# A nanobody interface with a Kineosporia phosphopantetheinyl transferase

The target is a Kineosporia protein of the 4'-phosphopantetheinyl transferase superfamily, possibly a single domain of it. The site combines helices, short stretches of strand and neighboring loops, mixing hydrophobic and charged side chains. All structures and effects on binding described here are inferred by computation, and none has been observed experimentally.

Target sequence: MPEARTTPEPTLTSIPPAGAHPAPAGSAVEIWWARVDVGNLSDDTRTRLASDLDESRTAKIERYRRAEDRDRGLAAHSLLRRVLTSVTGTPPAELDLGSFCITCNEHGHGKPYLSSGDGARPVELNLSHSGEIVIVALAAPGVQIGVDVEQSRTVDWDAMRSSIFADQEWAATERRTDREHRRLFTWARKESSVKASGHGLSLPLRGVVTVEETEGTWSASMPQGVGRVAGADLDLGPDVAAAVAVLRESGWPEPPALHQVEIG

Starting nanobody (VHH), 118 residues: QVQLQESGGGLVQAGGSLRLSCAASAADFRSYFMGWYRQAPGKERAAAAAALPDGSTGAADSVKGRFTISRDNAKNTVYLQMNSLKPEDTAVYYCAAFRMSGDGYDYWGQGTQVTVSS

Co-folded model of the target and the binder:
Amino acid sequence: MPEARTTPEPTLTSIPPAGAHPAPAGSAVEIWWARVDVGNLSDDTRTRLASDLDESRTAKIERYRRAEDRDRGLAAHSLLRRVLTSVTGTPPAELDLGSFCITCNEHGHGKPYLSSGDGARPVELNLSHSGEIVIVALAAPGVQIGVDVEQSRTVDWDAMRSSIFADQEWAATERRTDREHRRLFTWARKESSVKASGHGLSLPLRGVVTVEETEGTWSASMPQGVGRVAGADLDLGPDVAAAVAVLRESGWPEPPALHQVEIG
Amino acid sequence: QVQLQESGGGLVQAGGSLRLSCAASAADFRSYFMGWYRQAPGKERAAAAAALPDGSTGAADSVKGRFTISRDNAKNTVYLQMNSLKPEDTAVYYCAAFRMSGDGYDYWGQGTQVTVSS
Repeated sequence: MPEARTTPEPTLTSIPPAGAHPAPAGSAVEIWWARVDVGNLSDDTRTRLASDLDESRTAKIERYRRAEDRDRGLAAHSLLRRVLTSVTGTPPAELDLGSFCITCNEHGHGKPYLSSGDGARPVELNLSHSGEIVIVALAAPGVQIGVDVEQSRTVDWDAMRSSIFADQEWAATERRTDREHRRLFTWARKESSVKASGHGLSLPLRGVVTVEETEGTWSASMPQGVGRVAGADLDLGPDVAAAVAVLRESGWPEPPALHQVEIG
Repeated sequence: QVQLQESGGGLVQAGGSLRLSCAASAADFRSYFMGWYRQAPGKERAAAAAALPDGSTGAADSVKGRFTISRDNAKNTVYLQMNSLKPEDTAVYYCAAFRMSGDGYDYWGQGTQVTVSS
């Protein structure tokens, strides 16, 4: 039974079996996400999650000092690989994940991508995690997608405000009673936008000026001739600010499909 | 997994200057937001200055024009030049590093005391 996003509390879904899930088509975007009890996962769960990862990723996660960071890393990368496995049929630990930095024009760091054995990209992906939340975005090949999630926390914007926000963006939040939450959403919009283009934080965030379109949708002109993004806020609960962006000239024909999964 | 070590604090007369340094052990230092924060007795910790990955910098209104942050990505080091110091600048100064997403945690140094005598 397909899940509609009209309920107050999302229904949990299962990740389809290996190879059973077609990649998104056209401009469709899928969001796969979970709330994870980071720091409190059982050793059995940690072992299952770790079995999805390659040795390089496992080694990186093991260097994290806090159990919460290790659990979050295991959950995020396991989710990514299992979702990609559902599309490709390739076992999670065998997925050929790379990264590319458009600013440096080099592989080995930057935006992650999936390749097949012939160099094709069977699906586009992006990943984010914050606090208890892990999130993966999927799109059709060639669709430049970025996603960002921010679980609520104290942020002292005073010293960073003018580097991150255009004056009009900041002023628009000052009149709101929910201004702290809106600032996190504005940040998530900017972060997802620069991830969509592949530049990440090397691109000046002040230059990524977001404009409201309709109920939870927005757009931005990107600095330095990068182009435009179309974006949507993601409703993952009152303690979360999250957004997805696609590098494109026009807005969404359909809202992103949200799939909440259980980890643990 | 960032370790931060501040230095350069001490006692200075009002109107004087100090330069704080923060050495960072981080594999990907240039990707972090770097900041100086301060906590005066009885007050909450507050931002003093920030240096963003794109090279831009900012300072809190209370110290703008007097404090200047800079970063040296080759040395994994952040500096805070504090000029025209006032007694109200007396505080423990902390170096901080964070990303808004990813690890999800802020990293803090141990702090260095700055005391400005009248």

Numbering runs sequentially along each chain and follows no antibody convention. Each variant is made from, and compared with, the best design so far, called the working design. All replacements are in the binder.

## The aromatic residues and CDR2

F33N+F98I+R99S+Y105W is computed to be strongly unfavorable. In the starting binder, Phe33 of CDR1 rests against the target's Met160, Trp187 and Leu201. In CDR3, Phe98 also meets Met160, Tyr105 lies against the target's Arg66 and Asp69, and Arg99 has no consistent partner. The variant has no reliable pose. Losing both rings around Met160 is a plausible cause, but the replacements cannot be judged separately.

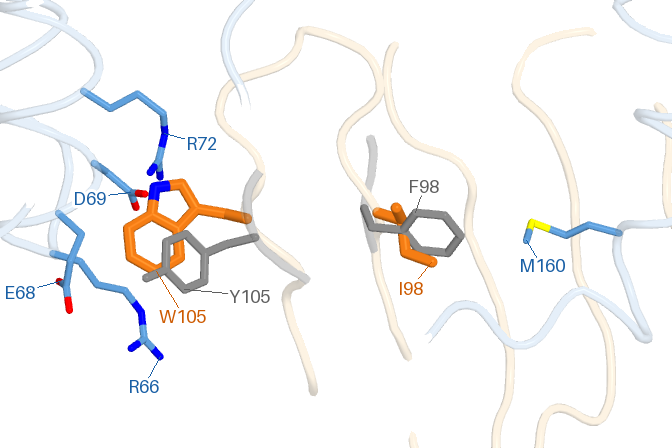
Y105W and F98I laid onto the earlier pose near the target's Arg66, Asp69 and Met160, with old side chains in gray, new ones in orange and target residues in blue. The close-ups each come from a single predicted structure, whose polar contacts are dashed; only those that persist from model to model count as bonds in the text.

For L52Q, the computed effect is also strongly unfavorable. The binder's Leu52 packs against the target's Ser163, whereas glutamine only grazes it and the nearby Leu201, Leu203, Pro204 and Leu205. The binder's Asp103 gains a backbone hydrogen bond to the target's His129, but its Phe33 leaves Leu201 and its Ser56 loses a hydrogen bond to Ser163. A polar amide probably suits this largely nonpolar patch poorly.

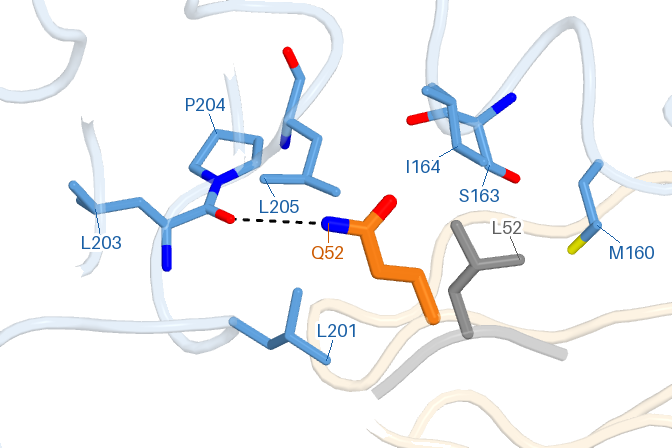
L52Q beside the target's Ser163, Leu201, Leu203, Pro204 and Leu205.

## The CDR3 loop and its flanks

A50L+M100F+S101G+Y105R is computed to be favorable and becomes the working design. The binder's Met100 lay against the target's Val155, Trp157 and Trp187. Phenylalanine keeps these and adds Glu150, Met160 and Leu184, suggesting that a broad ring fills this hydrophobic pocket better. Leu50 extends the old alanine's contact with the target's Ala159 to Met160. Gly101 trades serine's hydrogen bond to the target's Asp148 for a backbone bond to Glu150. Arg105 stays against the target's Arg66 despite their like charges.

Elsewhere, the binder's Tyr37 and Gly102 gain hydrogen bonds to the target's Asp156 and Gly131, respectively, while those from its Ala47 and Ser56 disappear. The gain belongs to the replacements as a group.

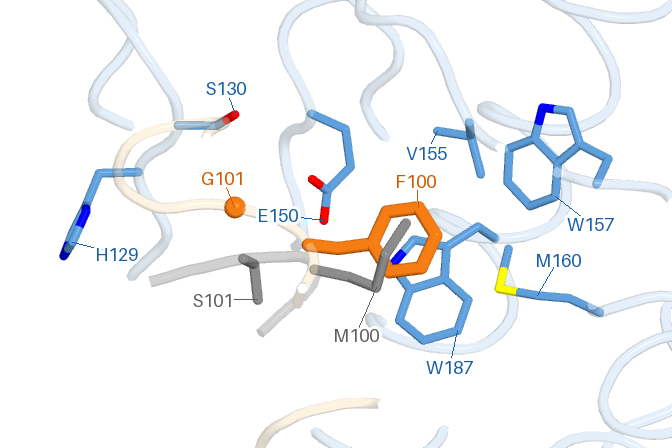
M100F and S101G among the target's Glu150, Val155, Trp157, Met160 and Trp187.

P53D+S56I, in CDR2, is computed to be highly unfavorable. Isoleucine gives position 56, which had no stable contact, packing against the target's Ser163 and Pro204. Aspartate, however, barely reaches the target's Leu201, on which the binder's Pro53 rested. Exchanging a rigid, nonpolar ring for a charge beside leucine may cost more than the isoleucine returns.

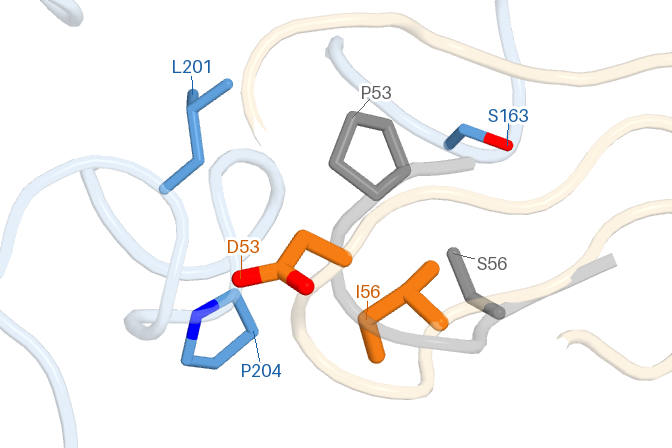
S56I and P53D near the target's Ser163, Leu201 and Pro204.

The CDR1 replacement S31R is computed to be favorable and is carried forward. Serine and arginine alike only brush the target's Leu201, so the contacts in this model do not explain the improvement.

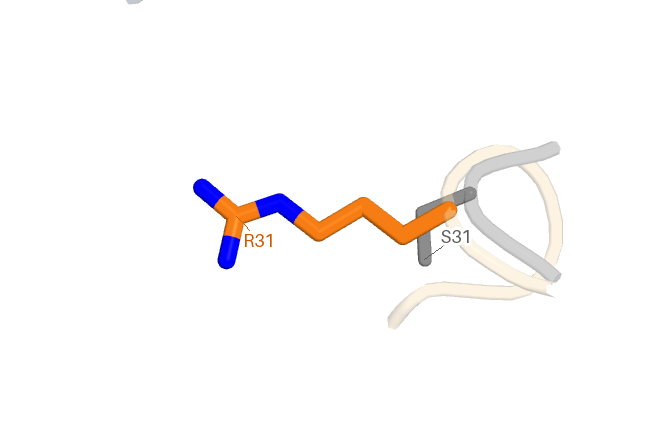
S31R, with no target residue close enough to be drawn.

With G101A+R105Y, the computed result is sharply unfavorable. The pose shifts, and Ala101 lacks glycine's backbone bond to the target's Glu150, only skimming Glu191 and Lys195. Tyr105 packs against the target's Asp69 instead of Arg66. The binder's Phe100 picks up new contacts, but its Tyr37 loses the bond to Asp156 and its Leu50 leaves Ala159. Even a methyl group may crowd position 101, although the tyrosine could also be responsible.

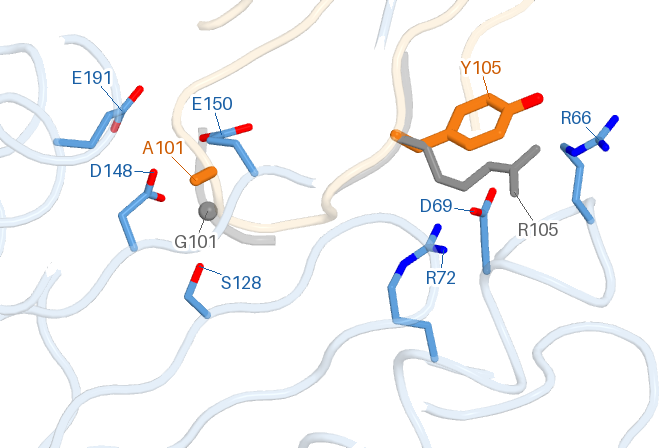
R105Y and G101A near the target's Arg66, Asp69, Glu150 and Glu191, with the old binder laid onto the new pose.

F33I+F100N+D103N+D106E is likewise computed to be very unfavorable. The binder's Phe33 covered the target's Met160, Ile164 and Trp187, while isoleucine meets Trp187 and Leu201. Asn100 keeps none of phenylalanine's pocket contacts, and Glu106 loses the salt bridge aspartate made with the target's Arg153. Asn103 removes a like charge near the target's Asp69 and makes a backbone bond to His129. The binder nonetheless shifts and loses its bonds to Glu150, Gly131 and Asp156, plausibly because the pocket is no longer filled.

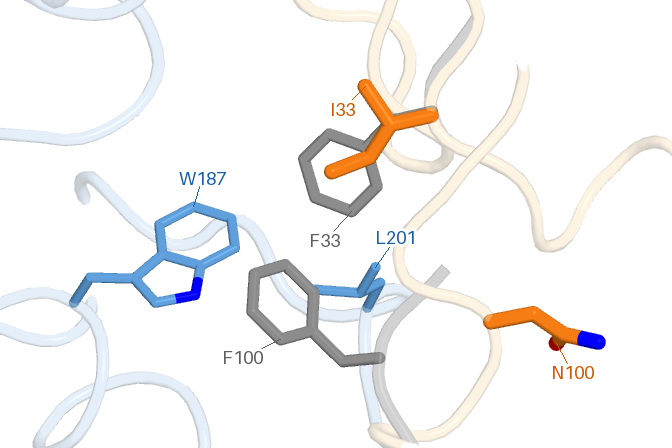
F100N and F33I with the target's Trp187 and Leu201, the old binder laid onto the new pose.

F100M+G101S restores two starting residues and is computed to be strongly unfavorable. Ser101 retains the backbone bond to the target's Glu150. Met100 still touches the target's Val155, Trp157 and Trp187 but gives up packing against Glu150, Met160 and Leu184. The Phe100 and Gly101 pair therefore matters, and the contacts point more toward the ring.

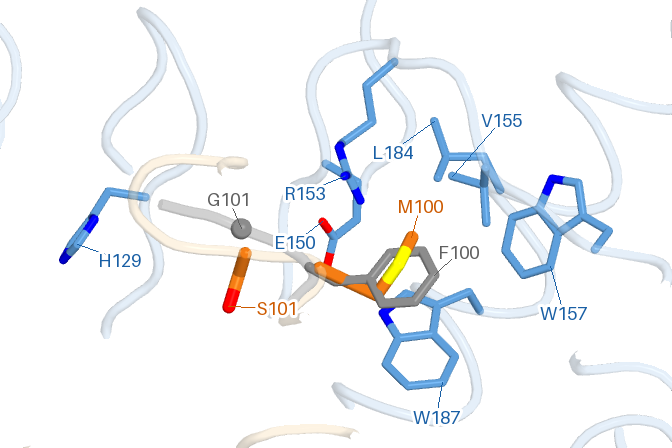
F100M and G101S near the target's Glu150, Val155, Trp157, Leu184 and Trp187.

## Around the target's Met160

Computation finds G58S+D106W favorable, and both replacements enter the working design. Trp106 gives up aspartate's salt bridge with the target's Arg153, but hydrogen-bonds to the backbone of Thr154 and packs against Asp156 and Met160. The binder's Phe98 also gains contact with the target's Val155. Ser58, like the glycine before it, only grazes the helix around the target's Ser163. Tryptophan, offering both a broad surface and a hydrogen-bond donor, is the likelier contributor, though it is not tested alone.

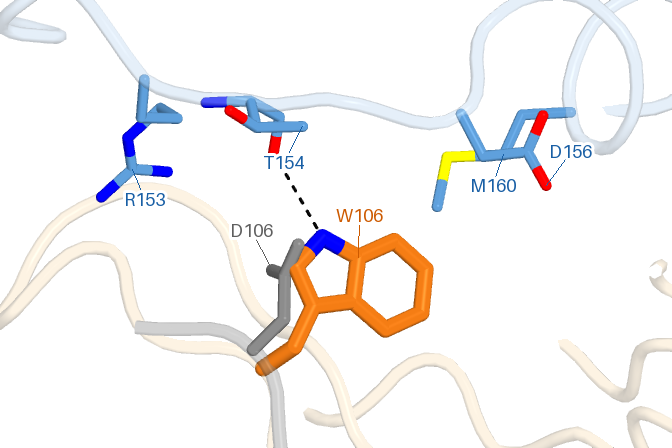
D106W beside the target's Arg153, Thr154, Asp156 and Met160.

F33V+F100S+G101Q+W106E is computed to be severely unfavorable, and no dependable pose emerges. The binder loses three aromatic side chains that all touched the target's Met160, and a long side chain replaces the glycine bonded to Glu150. Small or polar substitutes presumably cannot cover this hydrophobic surface.

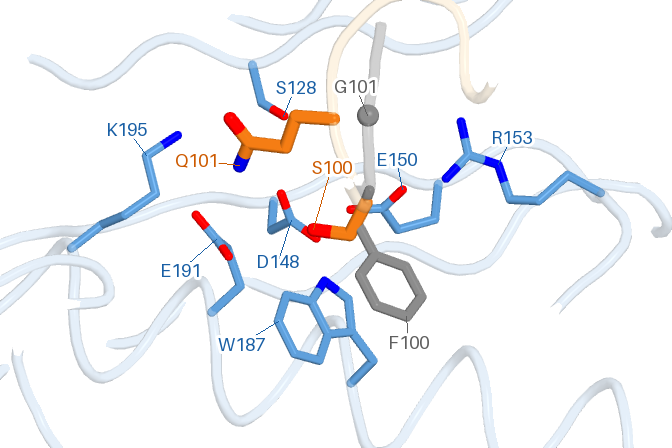
F100S and G101Q laid onto the earlier pose near the target's Glu150, Arg153, Trp187 and Glu191.

## The pocket and the edges of the site

The computed effect of L50R+P53V+D103G+R105M is strongly unfavorable, again without a reliable pose. The binder's Asp103 and Arg105 sat near like charges on the target, Asp69 and Arg66, so neutral residues might seem helpful. Yet the variant also puts a charge where the binder's Leu50 met the target's Ala159 and Met160, and removes the proline against Leu201. Either change could mask any benefit.

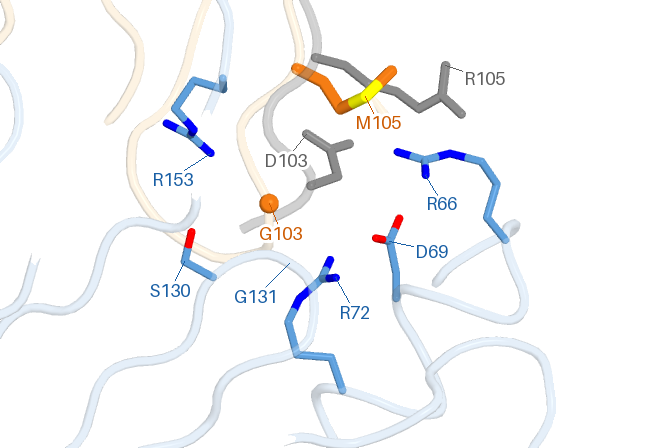
D103G and R105M laid onto the earlier pose near the target's Arg66, Asp69 and Arg72.

P53L+G104Q is computed to be deeply unfavorable, and its pose is also uncertain. The binder's Pro53 lay against the target's Leu201, while Gly104 only brushed Arg153. Because leucine remains nonpolar, altered loop shape or crowding may be to blame, as proline restrains a backbone and glycine permits tight turns.

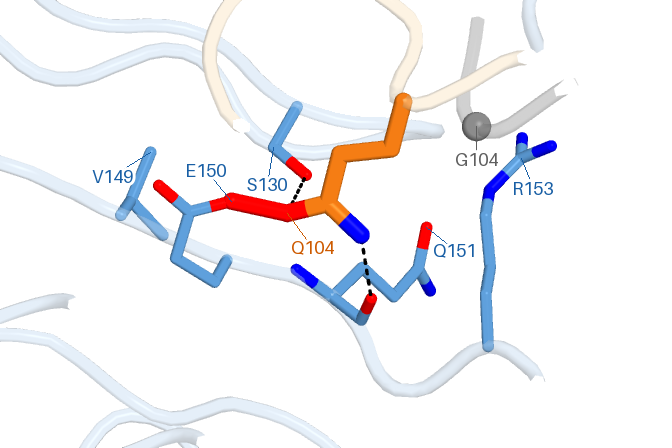
G104Q near the target's Ser130, Glu150 and Arg153.

D54N is computed to be essentially neutral and is not retained. The binder's Asp54 packs against the target's Pro204, and asparagine meets Ser202 and Leu203 in the same loop instead. The negative charge appears dispensable here.

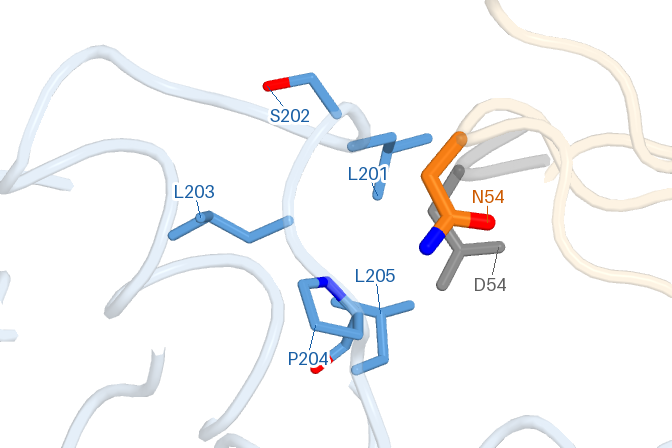
D54N beside the target's Ser202, Leu203 and Pro204.

F100D+R105Q is computed to be heavily unfavorable and yields no trustworthy pose. Glutamine removes the like charge beside the target's Arg66, but aspartate replaces the ring that filled the pocket. Burying a carboxylate among hydrophobic residues and next to the target's Glu150 would probably be costly.

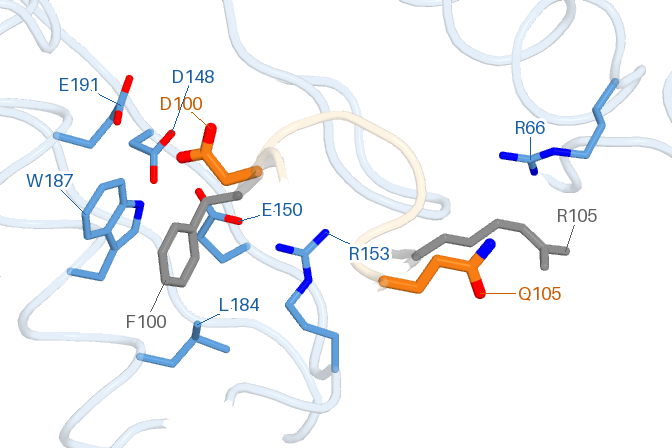
F100D and R105Q laid onto the earlier pose near the target's Arg66, Glu150, Leu184 and Trp187.

## What the target wants from a binder

The best design carries S31R+A50L+G58S+M100F+S101G+Y105R+D106W. It is computed to be far more favorable than the start, with a confidently predicted interface. In its model, the binder's Arg31 forms a salt bridge with the target's Glu191, a possible reason for the earlier gain from S31R.

Final sequence: QVQLQESGGGLVQAGGSLRLSCAASAADFRRYFMGWYRQAPGKERAAAALALPDGSTSAADSVKGRFTISRDNAKNTVYLQMNSLKPEDTAVYYCAAFRFGGDGRWYWGQGTQVTVSS

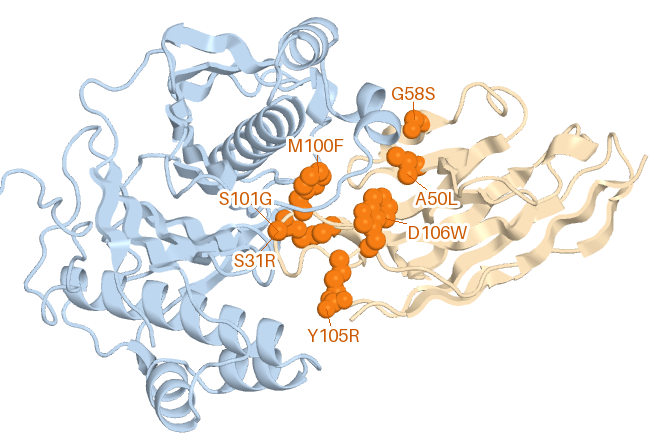
The final complex, with the target in pale blue, the binder in pale orange and side chains that differ from the start as orange spheres.

The predictions favor a binder that covers the target's hydrophobic surface around Met160 and Trp187. Phenylalanine at binder position 100 fills the pocket, and Phe33, Leu50, Phe98 and Trp106 surround Met160. Small Gly101 and Gly102 let the CDR3 backbone hydrogen-bond to the target's His129, Gly131 and Glu150, while the binder's Tyr37 bonds to Asp156. At the edges, the predictions favor arginine at binder position 31, leucine at 52 and proline at 53, with aspartate or asparagine equally acceptable at 54.

They disfavor glutamine at 52 and, on the evidence of combined replacements, small or polar substitutes for the aromatic residues, larger residues at 101 or 104, and loss of Pro53. Like charges remain beside the binder's Asp103 and Arg105, but no variant shows that removing them helps.